User: How can a small helical binder grip a site where proline-rich loops and exposed backbone lie beside charged side chains? The target is D-ribose pyranase, and the binder has 64 residues.

Target: MKRRGILHPELSAHLARLGHTDTFVIGDCGLPIPPGVARVDLAVTLGVPGFAEVTDSILAEIEVEAAVIAAEAAGSPAGEVLRARFPGAASVAHEEFKQLTAQARFVVRTGETTPFSNVIVRCGVPF

Starting binder: NHLSPEERERKRLEREYYEEDLRYAIDQKNYVINRDGGGEESIKIIKALSKEIASALDKLEALA

Co-folded model of the target and the binder:
């Protein structure tokens, strides 16, 4: 068994395929996923796994150069979680967030139930 | 008159997406209404989500 890192085979494969400027989404359990965008479904039940713990596991594996969050997150507990992890993230209206999600390589679906717990991540380089 | 198998599958996936979009927008709107009962910022969000609900319904009607 691996000593550390992401154990989920499909999630690991998707992360390994990411190149510079590729985007992906980490989202709550209800986030609509457009047709043609790959789904990595981690949800076991409502609230499990949480958005923060999934995000932290992913951020340990990749370089991030930019992030996008929904402006509506500011009035929700999601805003605090998102700003702690993505302090320079751009805020966009939810409609624009949906449009950008359609361009993502994949969406990671968590069990998170807190509204607006979604982020679009653009990959940087470690060098 | 009829749709190809590929067109029928595309329409099915598109309908499923807008059904999820509708449900998600309704859930978010209910959260905001229940959070603070109608502050100025919440009213703006509720209006935007109501517009998204209407848009999702229009999409579903067009796919019927």
């Amino acid at each position: 068994m691996k000593r550390r890192g992401i154990l989920h085979p499909e999630l690991s494969a998707h992360l390994a395929r990411l190149g510079h400027t590729d985007t992906f989404v980490i989202g709550d359990c209800g986030l609509p996923i457009p047709p043609g965008v790959a789904r990595v479904d981690l949800a076991v039940t409502l609230g499990v796994p949480g958005f923060a713990e999934v995000t932290d596991s992913i951020l340990a594996e990749i370089e991030v150069e930019a992030a996008v969050i929904a402006a509506e997150a500011a009035g929700s507990p999601a805003g605090e979680v998102l700003r702690a992890r993505f302090p320079g993230a751009a805020s966009v209206a939810h409609e624009e967030f949906k449009q950008l999600t359609a361009q993502a390589r994949f969406v990671v679906r968590t069990g998170e139930t807190t509204p607006f717990s979604n982020v679009i991540v653009r990959c940087g380089v470690p060098f | 008159n009829h749709l190809s198998p590929e067109e029928r599958e595309r329409k099915r996936l598109e309908r499923e997406y807008y059904e999820e979009d509708l449900r998600y927008a309704i859930d978010q709107k209910n959260y905001v209404i229940n959070r603070d009962g109608g502050g100025e910022e919440s009213i703006k969000i509720i209006k935007a989500l109501s517009k998204e609900i209407a848009s999702a319904l229009d999409k579903l009607e067009a796919l019927a």

Advisor: It has to cover nonpolar surface while giving partners to the polar groups it takes out of water. All structures and binding effects discussed here are computed estimates that only experiments could confirm.

User: Call the best design so far the parent. What does E20K/D21L/Y24R do?

Advisor: In the binder's first helix, E20 rests on target P32, and D21 forms a salt bridge with target K98. Binder Y24 hydrogen-bonds to target D28 and N118 and lies against G30, L31, P32 and H94. The mutant ranks far lower and has no reliable pose. Losing both the ring and the salt bridge is a plausible cause.

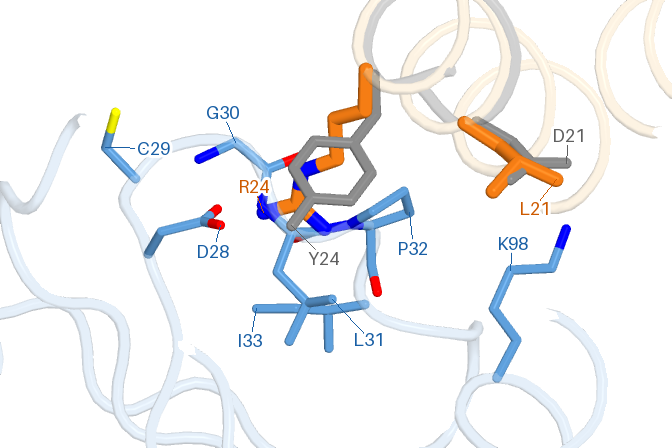
Y24R and D21L overlaid on the parent's pose near target D28, P32 and K98, with old side chains gray, new ones orange and target residues blue. The close-ups each come from a single predicted structure, whose polar contacts are dashed; a bond that most other predictions lack is treated as absent in the text.

User: And E14D/Y31Q?

Advisor: Binder E14 grazes target P35, while Y31 leans on target P115. The predicted effect is negative. Both contacts persist, but the binder shifts, perhaps because flexible glutamine supports a proline less well than a flat ring does.

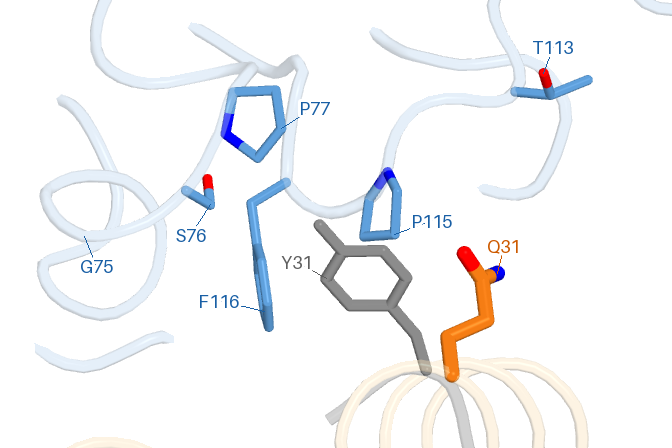
Y31Q beside target P77, P115 and F116.

User: What about L13E/R35V/I45T?

Advisor: Binder L13 touches target P35, R35 hydrogen-bonds to the backbone of target G75, and I45, in the second helix, meets target E72. The ranking is essentially unchanged, so the parent stays. E13 only brushes P35, V35 has no lasting contact, and T45 still meets E72. The arginine's bond seems dispensable, though opposing effects could cancel.

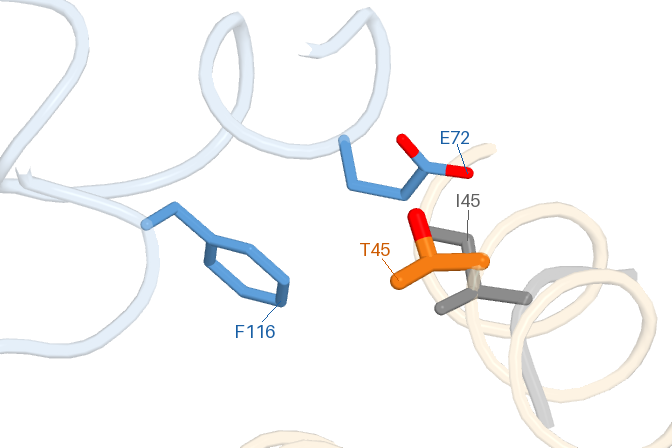
I45T near target E72 and F116.

User: How does L13E/G39S fare?

Advisor: Binder L13 sits on target P35, and G39, in the binder's loop, has no stable target contact. This mutant scores above the parent and replaces it. E13 still lies against P35, and S39 gains no partner, so the contacts leave the improvement unexplained.

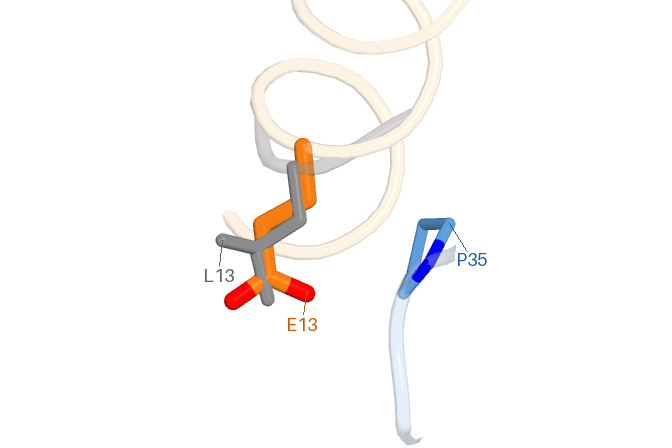
L13E next to target P35.

User: What happens with D21E/Y31F?

Advisor: Binder D21 pairs with target K98, and Y31 covers target P115 and F116 in this parent. There is a predicted loss. The longer E21 keeps the salt bridge and adds packing against target P32 and K98, while F31 retains only P115. The missing hydroxyl or the acid's extra length could be responsible.

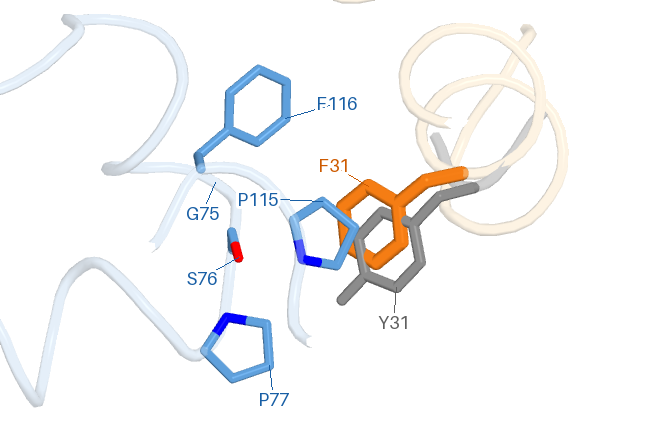
Y31F near target P77, P115 and F116.

User: And A25I/Q28Y/A48S?

Advisor: Neither binder alanine holds a target contact, and binder Q28 touches target F116. These changes are expected to enhance affinity and are carried forward. I25 reaches target H94, and S48 hydrogen-bonds to target E72. Y28 lies against target P115 and F116 while hydrogen-bonding to the backbone of E72, G75 and S76.

Elsewhere, binder D21 gains a hydrogen bond to target H94 and Y24 to the target F116 backbone, although binder V32 leaves F116. Tyrosine probably suits position 28 because its ring covers nonpolar surface while its hydroxyl reaches exposed backbone, but its share of the gain is not isolated.

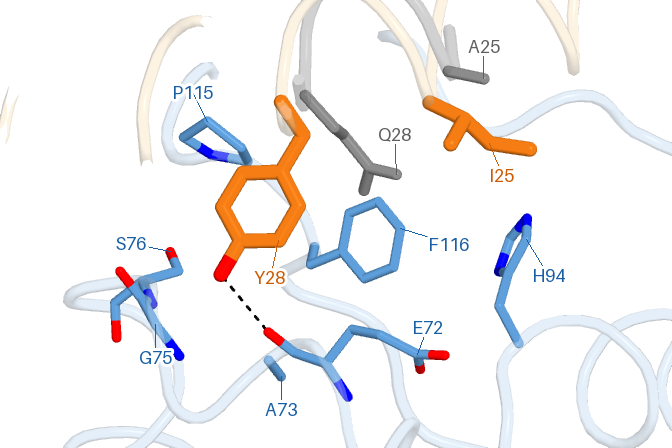
Q28Y and A25I among target E72, G75, S76, H94 and F116.

User: What does Y24R/E41M/I45N/E52T do?

Advisor: Binder Y24 bonds to target D28, N118 and F116. E41 grazes target A74, I45 touches target E72 and A74, and E52 contacts target H94 and E95 and pairs with K98. The mutant scores far below the parent. R24 keeps only packing against target G30, L31 and P32, and T52 loses the salt bridge. M41 settles on A74 and N45 bonds to the E72 backbone, apparently too little compensation. Despite its positive charge, arginine does not pair with target D28.

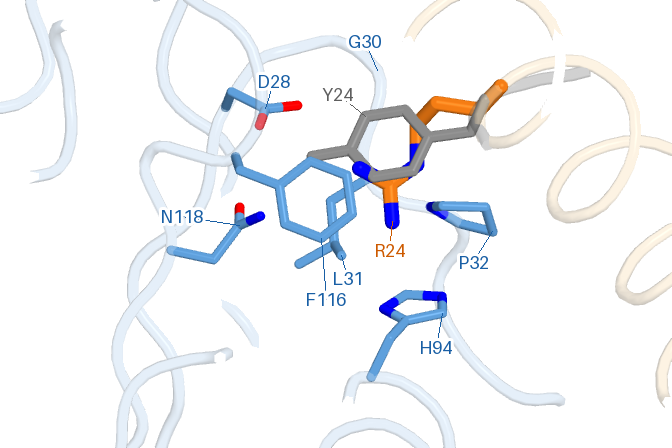
Y24R near target D28, P32, F116 and N118.

User: What about Y17V/E20Q/L49T?

Advisor: Binder Y17 spans target P32, I33, P34 and P35, E20 touches P32, and L49 meets target E72. The predicted loss is large, and no dependable pose emerges. Valine may be too small to cover that proline-rich stretch, though the other changes could contribute.

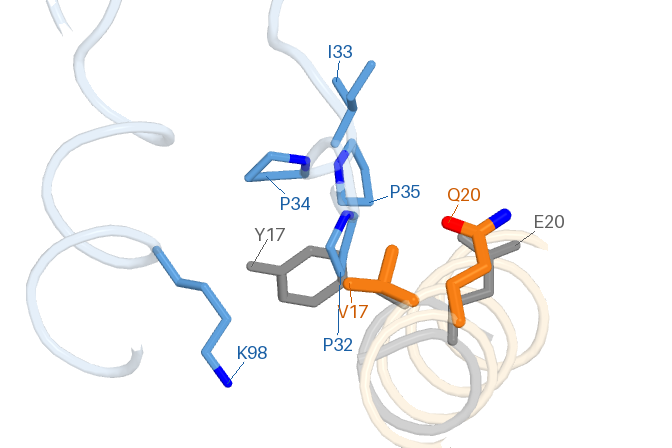
Y17V and E20Q beside target P32 through P35.

User: And E14L/R35V?

Advisor: Binder E14 skims target P35, and R35 bonds to the target G75 backbone. The predicted effect is positive, making this the parent. L14 now rests against P35, while V35 gives up the bond. Leucine likely offers the proline ring a better nonpolar partner, although valine's own effect is unresolved.

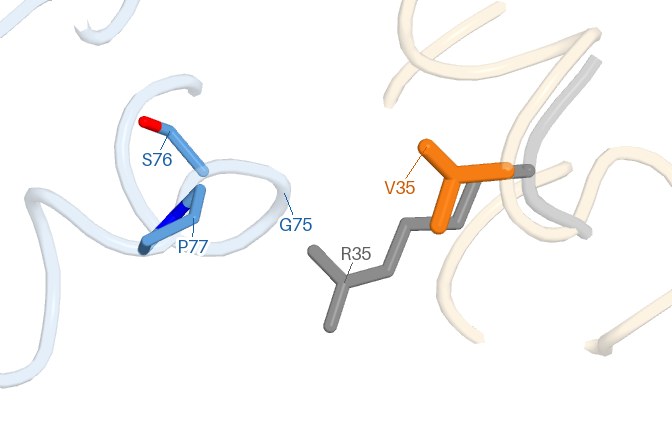
R35V near target G75, S76 and P77.

User: How does L14F/Y24V/Y28D compare?

Advisor: Binder L14 touches target P35, Y24 bonds to target D28, N118 and F116, and Y28 to the target backbone at E72, G75 and S76. The mutant ranks far lower and cannot be placed with confidence. Removing both tyrosines presumably sacrifices their packing and hydrogen bonds, and the new aspartate might also repel target E72.

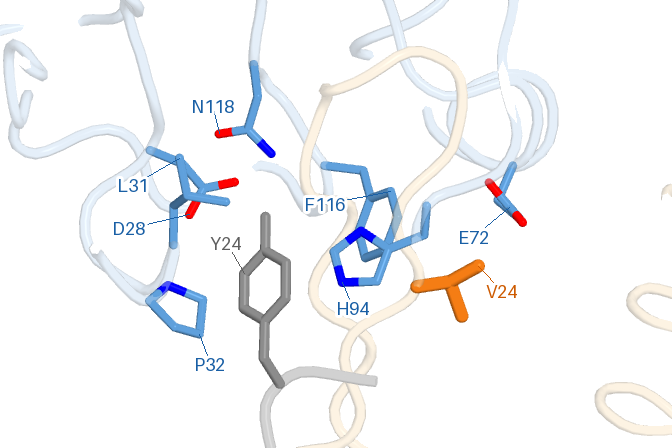
Y24V overlaid on the parent's pose near target D28, H94 and N118.

User: What happens with Y28I/Y31N/S48H?

Advisor: Binder Y28 bridges the target's G75 and F116 loops, Y31 covers target P77 and P115, and S48 bonds to target E72. The predicted effect is strongly negative, with the pose uncertain. Isoleucine's side chain cannot hydrogen-bond, asparagine offers less surface, and histidine may crowd E72. Any of these could matter.

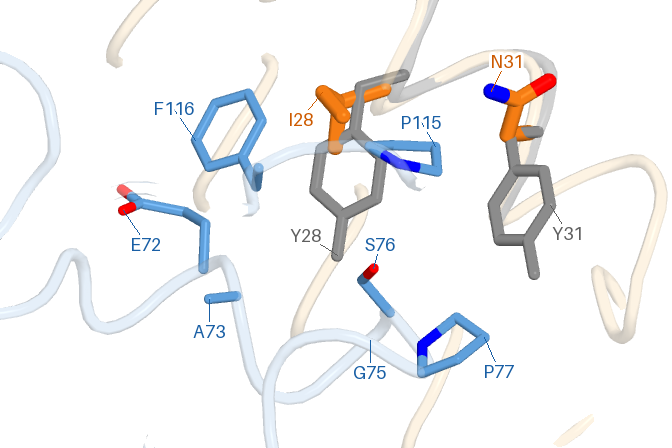
Y28I and Y31N overlaid on the parent's pose near target E72, P77, P115 and F116.

User: And R23K/G37P/E52D/A56V?

Advisor: Binder R23, G37 and A56 lack persistent target contacts. E52 touches target H94 and bonds to the E95 backbone, but lies near the negative charges of E72 and E95. This mutant ranks higher and becomes the parent. D52 forms a salt bridge with target K98 and is clear of E72, though still near E95. V56 brushes K98, while K23 and P37 stay unengaged. Binder L49 gains target F116, and D21 loses its bond to target H94. The shorter acid may balance the charges better, or proline may stiffen the binder's loop.

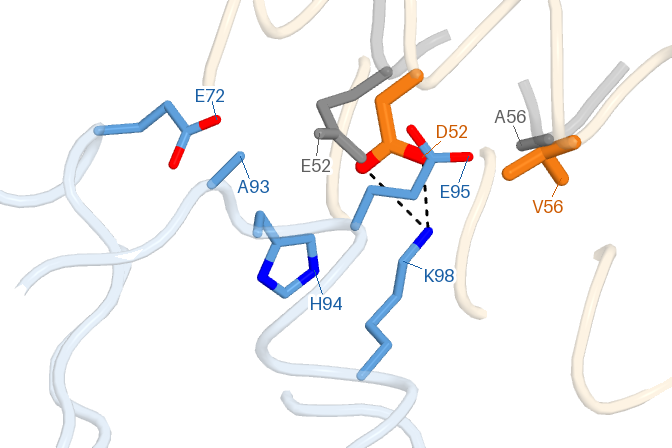
E52D and A56V near target E72, E95 and K98.

User: What does E20A/L49Y do?

Advisor: Binder E20 rests on target P32, and L49 on target E72 and F116. The pair is expected to reduce affinity sharply. Both replacements keep those partners, but binder Y28 loses target S76, I45 loses E72, and binder D52 comes near E72's like charge. The bulkier tyrosine may be displacing its neighbors, though a cost from alanine is also possible.

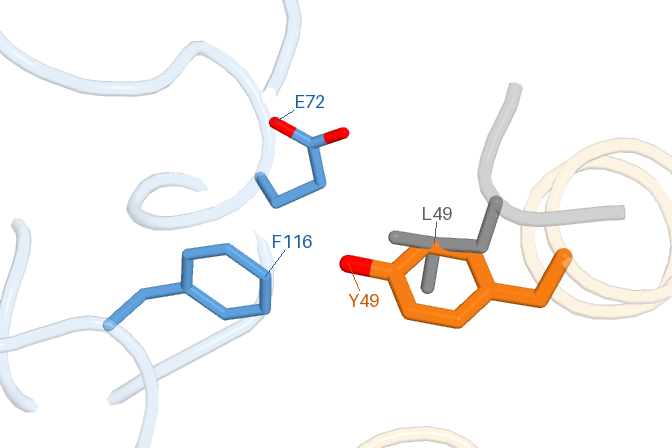
L49Y beside target E72 and F116.

User: What about Y24I/S55T?

Advisor: Binder Y24 bonds to target D28, N118 and F116, and S55 to target E95. The mutant scores below the parent. T55 keeps its bond, whereas I24 touches only target G30 and P32. Binder E13 and Y31 also lose their proline contacts. Nonpolar bulk alone seems a poor substitute for tyrosine's reach and hydroxyl.

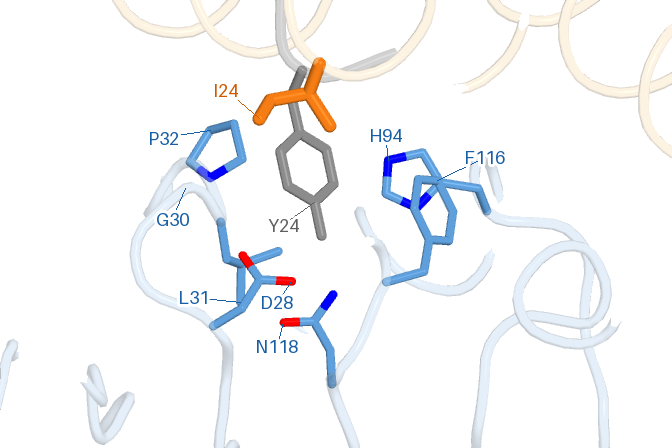
Y24I among target D28, G30, P32 and N118.

User: How does D21A/Y24W/I45T/D52E fare?

Advisor: Binder D21 and D52 both pair with target K98, Y24 bonds to target D28, N118 and F116, and I45 touches target E72 and A74. A large predicted loss follows, without a trustworthy pose. Tryptophan is aromatic but larger and lacks the hydroxyl, and alanine cannot form a salt bridge, so both are suspects.

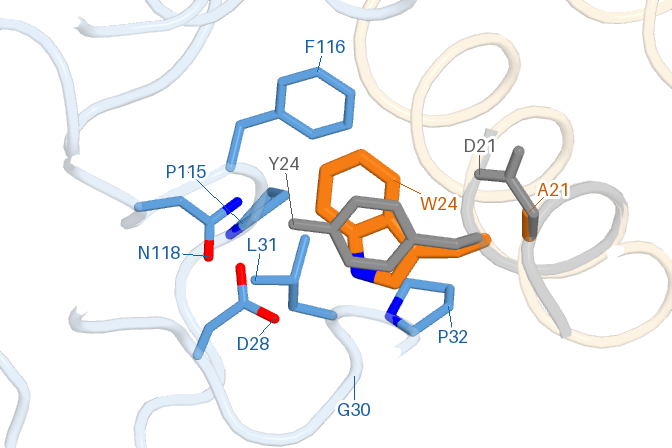
Y24W and D21A overlaid on the parent's pose near target D28, P32 and N118.

User: And Y31F/L49D?

Advisor: Binder Y31 covers target P77 and P115, and L49 contacts target E72 and F116. The mutant ranks lower. F31 keeps both prolines, but D49 loses leucine's packing and puts a negative charge beside E72. Binder E20, I45 and S48 also lose some packing. Repulsion is a likely contributor, although both mutants containing Y31F fall behind, so the hydroxyl may matter too.

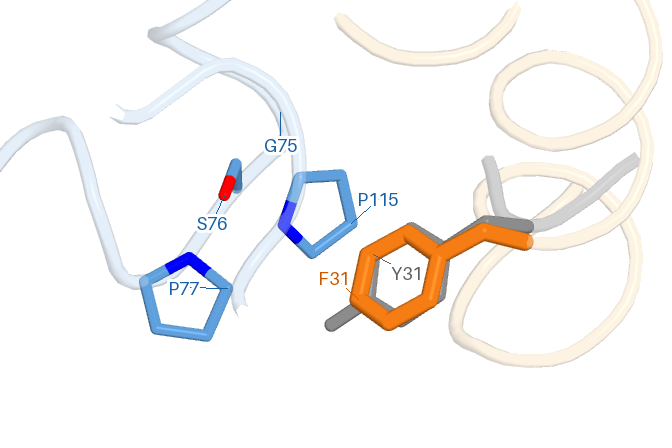
Y31F beside target G75, S76, P77 and P115.

User: Which design comes out best overall?

Advisor: The one carrying L13E/G39S, A25I/Q28Y/A48S, E14L/R35V and R23K/G37P/E52D/A56V. It ranks far higher than the start, and its interface is predicted with confidence.

Final binder: NHLSPEERERKRELREYYEEDLKYIIDYKNYVINVDPGSEESIKIIKSLSKDIASVLDKLEALA

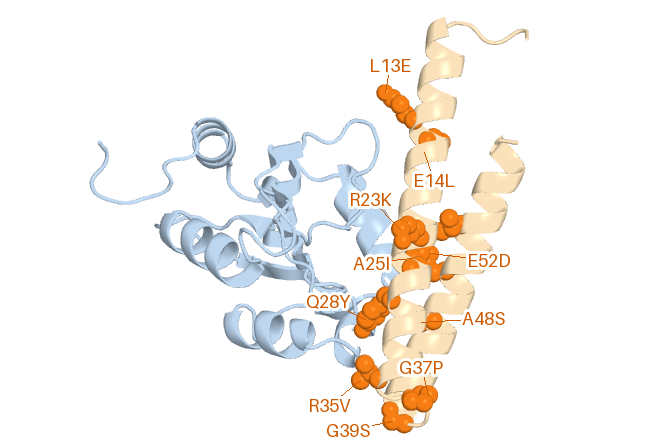
The final complex, with the target pale blue, the binder pale orange and side chains that differ from the start as orange spheres.

User: So what does this target want from a binder?

Advisor: The predictions favor a row of tyrosines along the binder's first helix. Y17 and Y31 cover target prolines. Y24 and Y28 combine packing with hydrogen bonds, the former to target D28, N118 and the F116 backbone, the latter to the target backbone at E72, G75 and S76.

Around them, the favored binder has aliphatic side chains at 14, 25, 45 and 49, small hydroxyl residues at 48 and 55 for target E72 and E95, and aspartates at 21 and 52 for target K98.

Because the changes came in groups, these individual preferences are inferences. Still, the predictions argue against replacing those tyrosines, especially Y24, removing the acids that face target K98, or putting an acid or a bulky ring at binder position 49.